# Fitting a minibinder to a molybdopterin converting factor

Our target was a molybdopterin converting factor from Gammaproteobacteria, a protein involved in making the molybdenum cofactor.

Target sequence: MNDDLANITLEANGALIDHLGETAEIAMGPPYTVERVRGVAAERWPAAVGLISQSACARGDALLADDDEVTDGETIVLVPPVSGG

The site combined an acidic loop, carrying D61, L63 and D66 to D68, with a nonpolar stretch from V79 to V82. We began with a helical binder of 66 residues, whose second and third helices faced this surface.

Starting binder: RAAERLSLAELRAEVLEARSEDFARLYNAFISIAVKYVARKDFSAEEREEIQEIFRLFLRYLRKQR

Backbone model:
Amino acid sequence: MNDDLANITLEANGALIDHLGETAEIAMGPPYTVERVRGVAAERWPAAVGLISQSACARGDALLADDDEVTDGETIVLVPPVSGG
Amino acid sequence: RAAERLSLAELRAEVLEARSEDFARLYNAFISIAVKYVARKDFSAEEREEIQEIFRLFLRYLRKQR
């Protein structure tokens, strides 16, 4: 077990709210990347795996790439596609 | 889909003029492109800045809905 866990707050939008609530916290081990955030979220909310994989991740109003680093205590916004598309 | 192949400049222009029905379609096309291309780093630095601008427009709109 890796004890170097980062605590990340996920801010859900759109249909993700029905799965995660408006916010949820995850704990993740390395690598501390946006890609890992997606993976951990998908494991925790398997019914939302499709929405999570199709979501953009953002820090504030900046879109993140999957290999961007995340830090302990950070809030990452998940922005999924909306219905009808 | 046709929306997934729009240039970034065309997408920005359509987003600024969007009605509610068009907004959902354009937003979904943008998100699909953004997740794929930002994750794969297929864009130039200038294109990434344009993607960031478009994303901020959508995000501000969504936050006004809340």
């Amino acid at each position: 077990m890796n004890d170097d866990l980062a605590n990340i707050t996920l801010e859900a939008n759109g249909a993700l709210i029905d799965h995660l609530g408006e916010t949820a916290e995850i704990a993740m081990g390395p690598p501390y990347t946006v890609e890992r955030v997606r993976g951990v979220a998908a494991e925790r909310w398997p019914a939302a795996v499709g929405l999570i994989s199709q979501s953009a991740c953002a820090r504030g109003d900046a879109l993140l790439a999957d290999d961007d680093e995340v830090t302990d205590g950070e809030t990452i916004v998940l922005v999924p596609p909306v219905s009808g598309g | 889909r046709a929306a997934e192949r729009l240039s970034l400049a065309e997408l920005r222009a359509e987003v600024l003029e969007a009605r509610s029905e068009d907004f959902a379609r354009l937003y979904n096309a943008f998100i699909s492109i953004a997740v794929k291309y930002v994750a794969r780093k297929d864009f130039s630095a200038e294109e990434r800045e344009e993607i960031q601008e478009i994303f901020r427009l959508f995000l501000r709109y969504l936050r006004k809905q809340r």

Every structure and binding effect here was a computed best guess, and none was measured.

## 1. R1P+Y61V

We started with two binder residues, R1 and Y61, that had no lasting hold on the target. The edits appeared neutral for predicted binding. Neither replacement made contact either, and the starting sequence remained the working design.

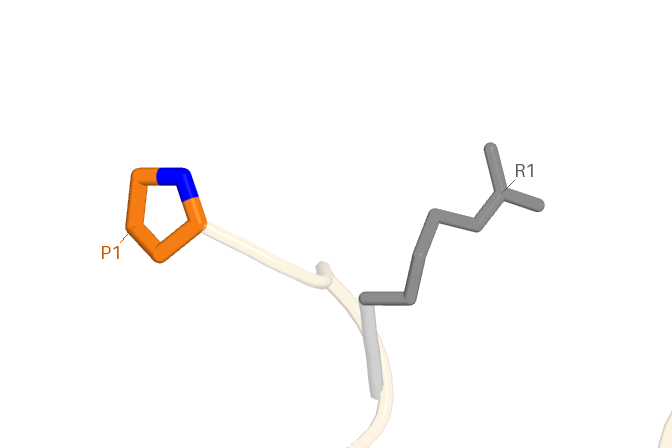
R1P, with the old binder overlaid on the new pose and no target residue in range; close-ups show old side chains in gray, new ones in orange and target residues in blue. The close-ups each come from a single predicted structure, whose polar contacts are dashed; some don't hold up in repeat predictions, and the text doesn't count them.

## 2. N28S+F55Y

Binder N28 hydrogen-bonded to the backbone of target V82, while F55 nestled among target A58, D61, A62, L63 and V79. Relative to the working design, the pair seemed to leave modelled complex formation unaffected and was not kept. S28 lost the bond, but Y55 retained most of the packing, suggesting that either aromatic ring could fit.

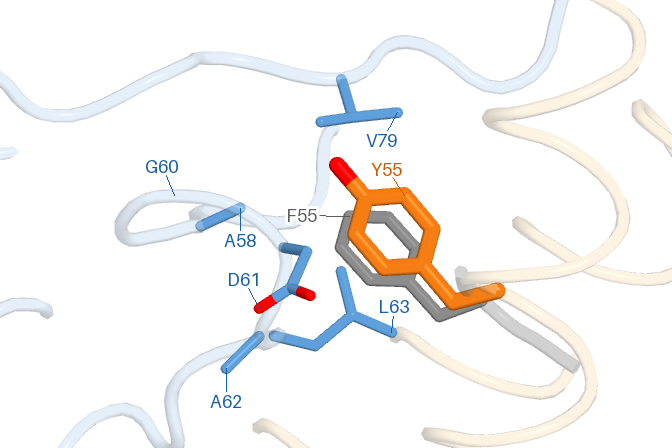
F55Y with target A58, D61, L63 and V79.

## 3. I31G+K41Y+Q52I+R63Q

Binder I31 rested on target P81, K41 paired with target D67, and Q52 hydrogen-bonded to the target's L63 backbone. Binder R63 only grazed target E11. Predicted affinity decreased, and we dropped the variant. The binder could not be placed reliably, perhaps because packing, a salt bridge and a hydrogen bond were disturbed together.

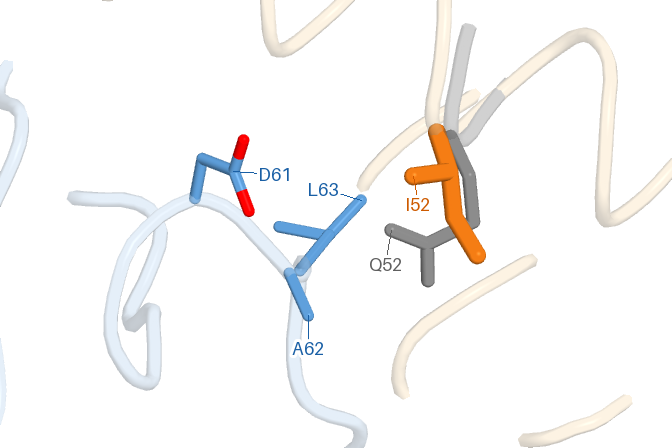
Q52I with target D61, A62 and L63.

## 4. Q52S+L59W+L62F

Along with Q52, this step changed binder L59, which leaned on target D61, and L62, which brushed target V79. The variant showed poorer predicted binding and was discarded. Its placement was uncertain, but serine may have been too short and the rings too bulky.

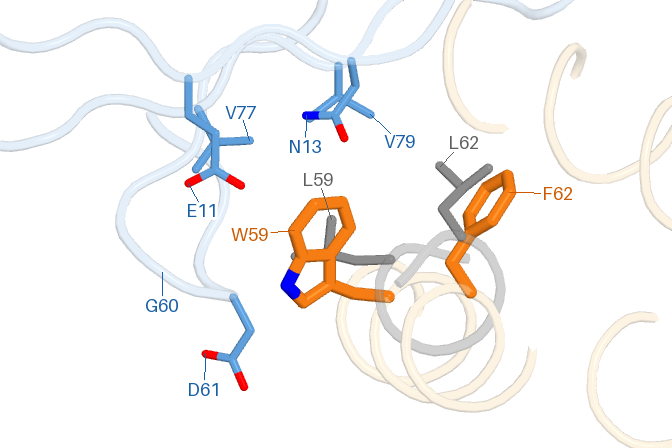
L59W+L62F near target E11, D61, V77 and V79.

## 5. A24S+Q52H+R60E+L62M

Here binder R60 formed a salt bridge with target D61, and A24 skimmed target V82; Q52 and L62 sat as before. The edits appeared to compromise predicted binding and were left behind. No trustworthy pose emerged. Glutamate might have repelled D61, though all three variants replacing Q52 had now fared poorly.

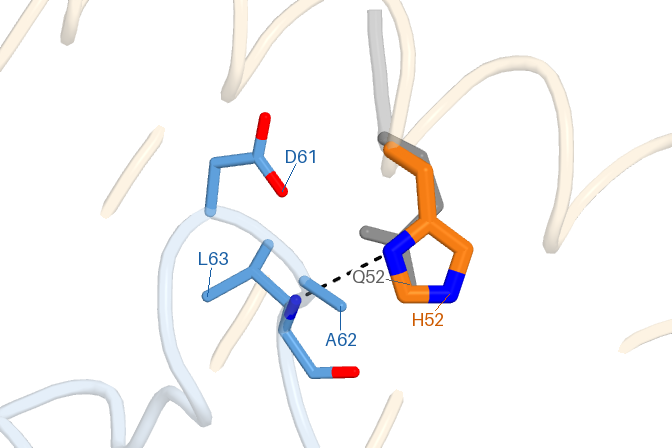
Q52H with target D61, A62 and L63.

## 6. I31A+L59V

Next, two binder side chains shrank: I31, against target P81, and L59, against target D61. Modelled complex formation seemed unaffected, so the working design stood. A31 lost its contact, while V59 still reached D61, which suggested some tolerance for smaller residues.

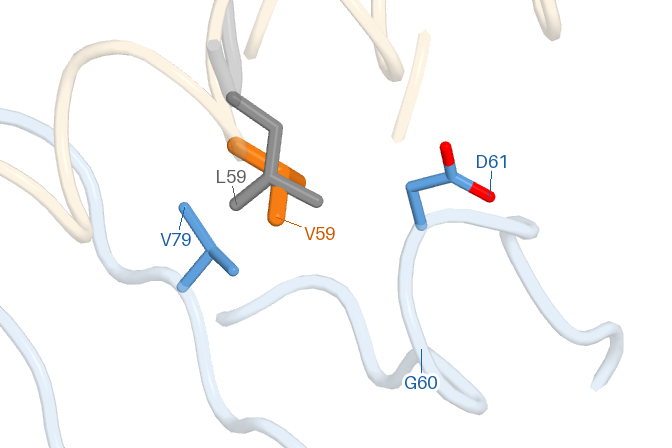
L59V with target G60, D61 and V79.

## 7. A24E+F55L+L62F+R66V

Of these binder residues, F55 packed broadly between target L63 and V79, A24 and L62 touched lightly, and R66 had no regular partner. Predicted affinity fell, and the variant was set aside. Again the pose was unreliable. Losing the ring at 55 was a plausible cause, but L62F had also featured in step 4.

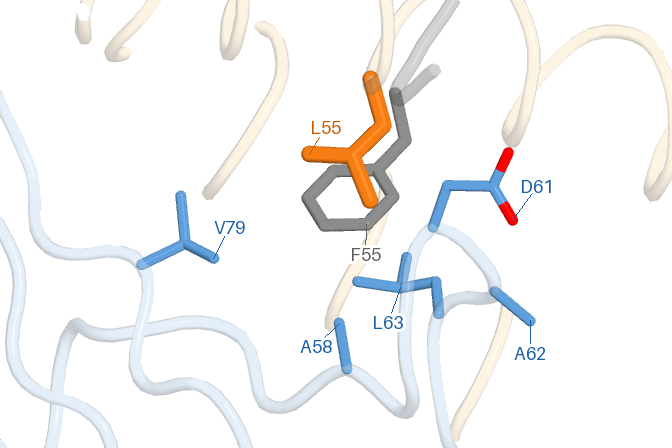
F55L with target A58, D61, L63 and V79.

## 8. L6A+N28G

Binder L6 lay off the interface, whereas N28 met target P81 and V82. The variant showed essentially unchanged predicted binding and was not adopted. G28 lost those contacts, but binder A24 and L62 settled against V82, possibly compensating.

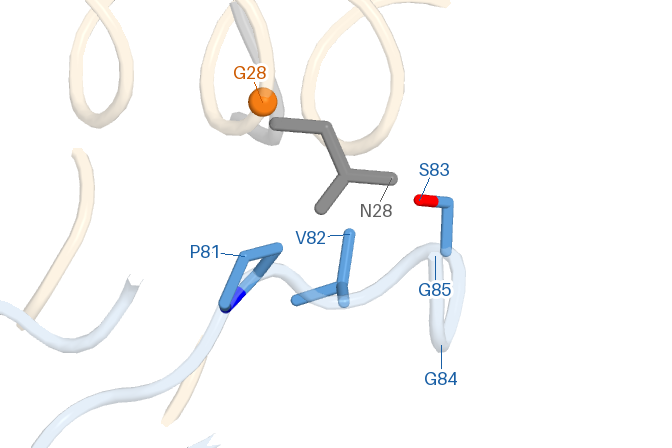
N28G beside target P81, V82 and S83.

## 9. Y27F+A39R

Binder Y27 covered target V79, P81 and V82 and hydrogen-bonded to the P80 backbone; A39 just reached target D66. These edits appeared neutral in the prediction, and we kept neither. F27 lost the hydrogen bond. R39 formed a salt bridge with D66 and bonded to target S53, but approached the target's positive R38, so gains and costs may have cancelled.

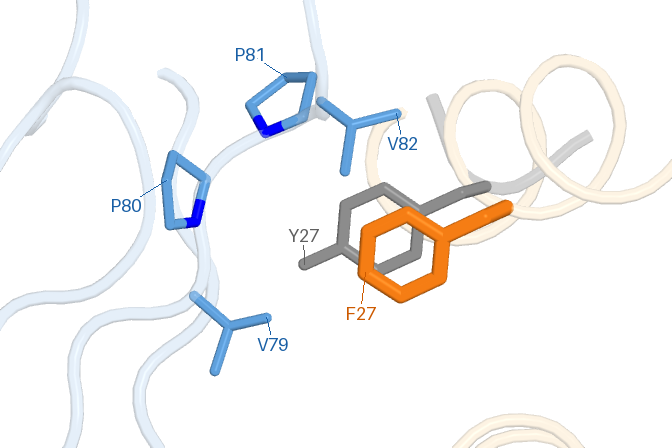
Y27F with target V79, P80, P81 and V82.

## 10. I31L+V38A+K41A+E49D

Binder I31 touched target P81, V38 touched A65, and K41 paired with D67; E49 had no partner. The set seemed to favor modelled complex formation and became the working design.

L31 stayed on P81, and A38 made a backbone-to-backbone hydrogen bond with target D66. A41 lost its salt bridge, but binder R40 gained one with target D68. The smaller alanine at 38 may have let the backbones approach, although no edit was tested alone.

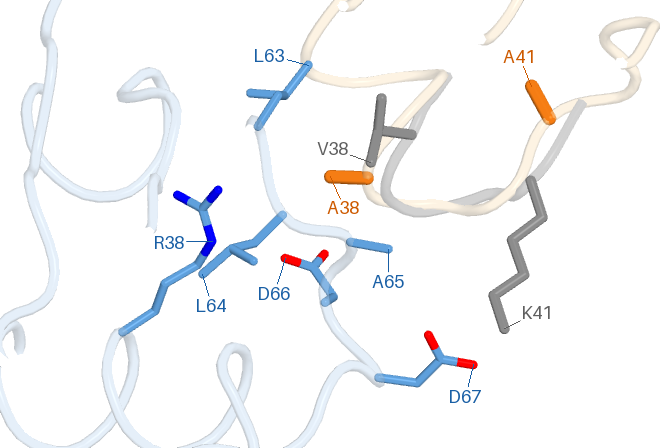
V38A+K41A near target L64, A65, D66 and D67.

## 11. L31R+L59A+R66H

Binder L31 now lay on target P81, L59 on D61, and R66 faintly touched I17. Predicted affinity decreased, so the working design held. R31 still reached P81, A59 scarcely met D61, and H66 had no steady contact. A charge on a nonpolar patch and thinner packing could both have contributed.

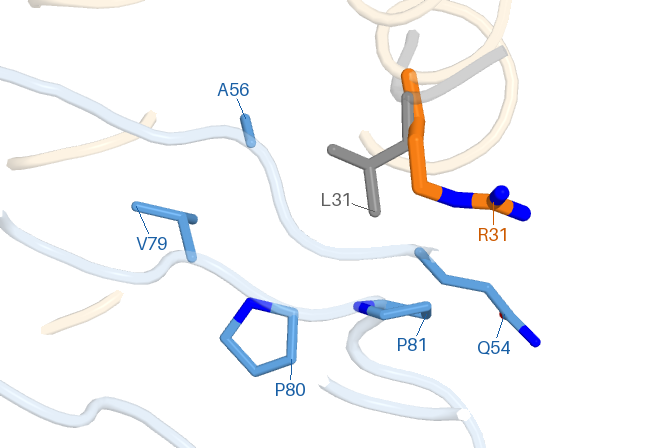
L31R with target A56, V79, P80 and P81.

## 12. R25Y+N28E

Binder R25 had no target partner, and N28 still bonded to the backbone of target V82. The variant showed about the same predicted binding and was not retained. Y25 found no partner, and E28 merely grazed target S83. As in steps 2 and 8, the hydrogen bond looked dispensable.

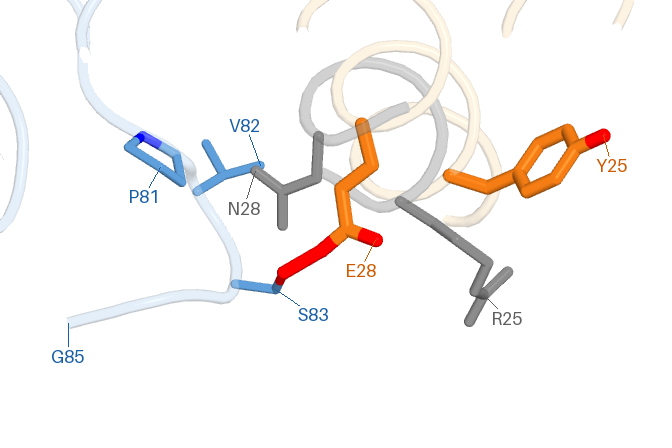
N28E+R25Y near target P81, V82 and S83.

## 13. Y27L+Y61V

Binder Y27 spanned target V79 to V82, bonding to the V79 and P80 backbones, while Y61 remained off the interface. The pair appeared to boost predicted binding, and both edits were carried forward.

L27 touched only target V79, which binder L62 now also packed against. Perhaps a compact side chain let both helices settle there. Y61V had accompanied a neutral result in step 1, pointing toward Y27L without proving it.

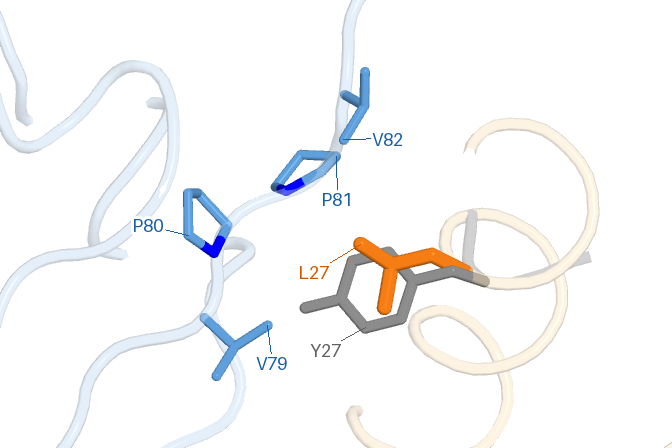
Y27L with target V79, P80, P81 and V82.

## 14. L11F+E17N

Both L11 and E17 sat in the binder's first helix, without steady target contact. The edits seemed to favor modelled complex formation and joined the working design. Neither new residue engaged the target, but salt bridges appeared from binder R56 to target D61 and from binder R63 to target E11. Any effect was presumably indirect.

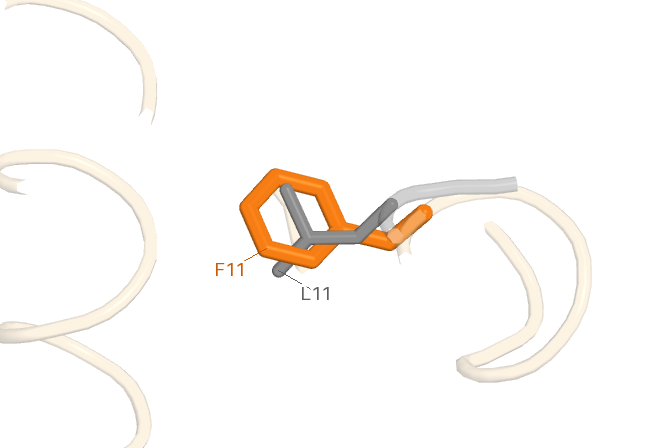
L11F, with no target residue near enough to draw.

## 15. N17R+L27M+R40G+E50D

Binder L27 rested on target V79, and R40 paired with target D67 and D68; N17 and E50 had no partners. Predicted affinity dropped, and the edits were discarded. M27 reached both V79 and V82, but G40 lost its hold on the acidic loop, and binder R56 lost its bridge to target D61. Those missing charge pairs were a likely cause.

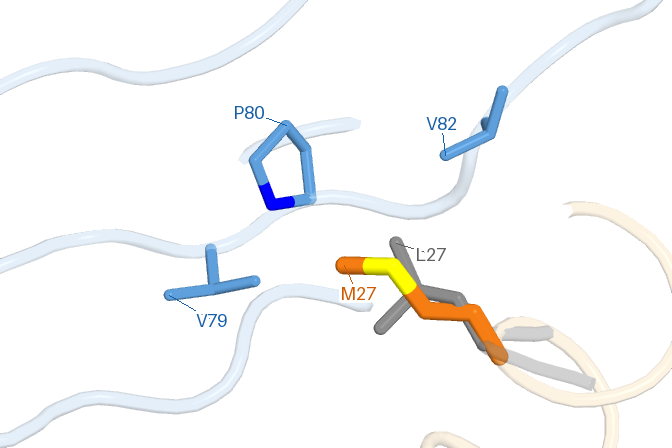
L27M with target V79, P80 and V82.

## 16. S32G+V35A+D42P

At this point binder S32, V35 and D42 all lacked steady target contacts. The variant showed better predicted binding and became the working design. The replacements also stayed clear of the target, so contacts offered no explanation.

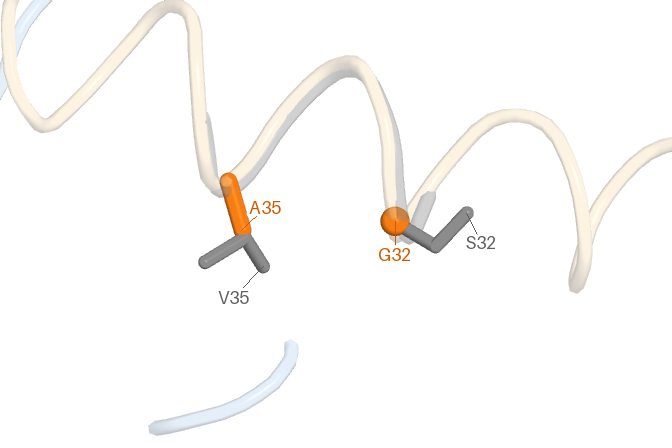
S32G+V35A, with no target residue near enough to draw.

## What the predictions favored

The best design combined the edits from steps 10, 13, 14 and 16. Its predicted binding was far better than at the start, and its interface was confidently modelled.

Final binder: RAAERLSLAEFRAEVLNARSEDFARLLNAFLGIAAKYAARAPFSAEERDEIQEIFRLFLRVLRKQR

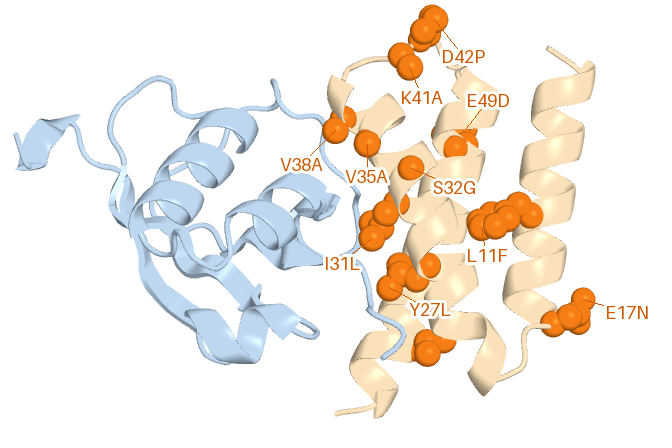
The final complex, with the target in pale blue, the binder in pale orange and side chains changed from the start as orange spheres.

Because edits came in groups, single-position lessons remained inferences. The predictions favored a nonpolar core: binder leucines at 27 and 62 on target V79, leucine at 31 on P80 and P81, and an aromatic ring at 55 between L63 and V79. Binder Q52 held the target's L63 backbone, and the small A38 lay backbone to backbone with target D66, while position 28 was forgiving.

Around that core, they favored arginines facing acids: binder R40 with target D67 and D68, R56 with D61, and R63 and R66 with E11. The changes to avoid, each seen only in variants with poorer predicted binding, were replacing binder Q52, removing the ring at 55 or the arginine at 40, adding bulk at 62, and placing a charge at 31 or an acid at 60.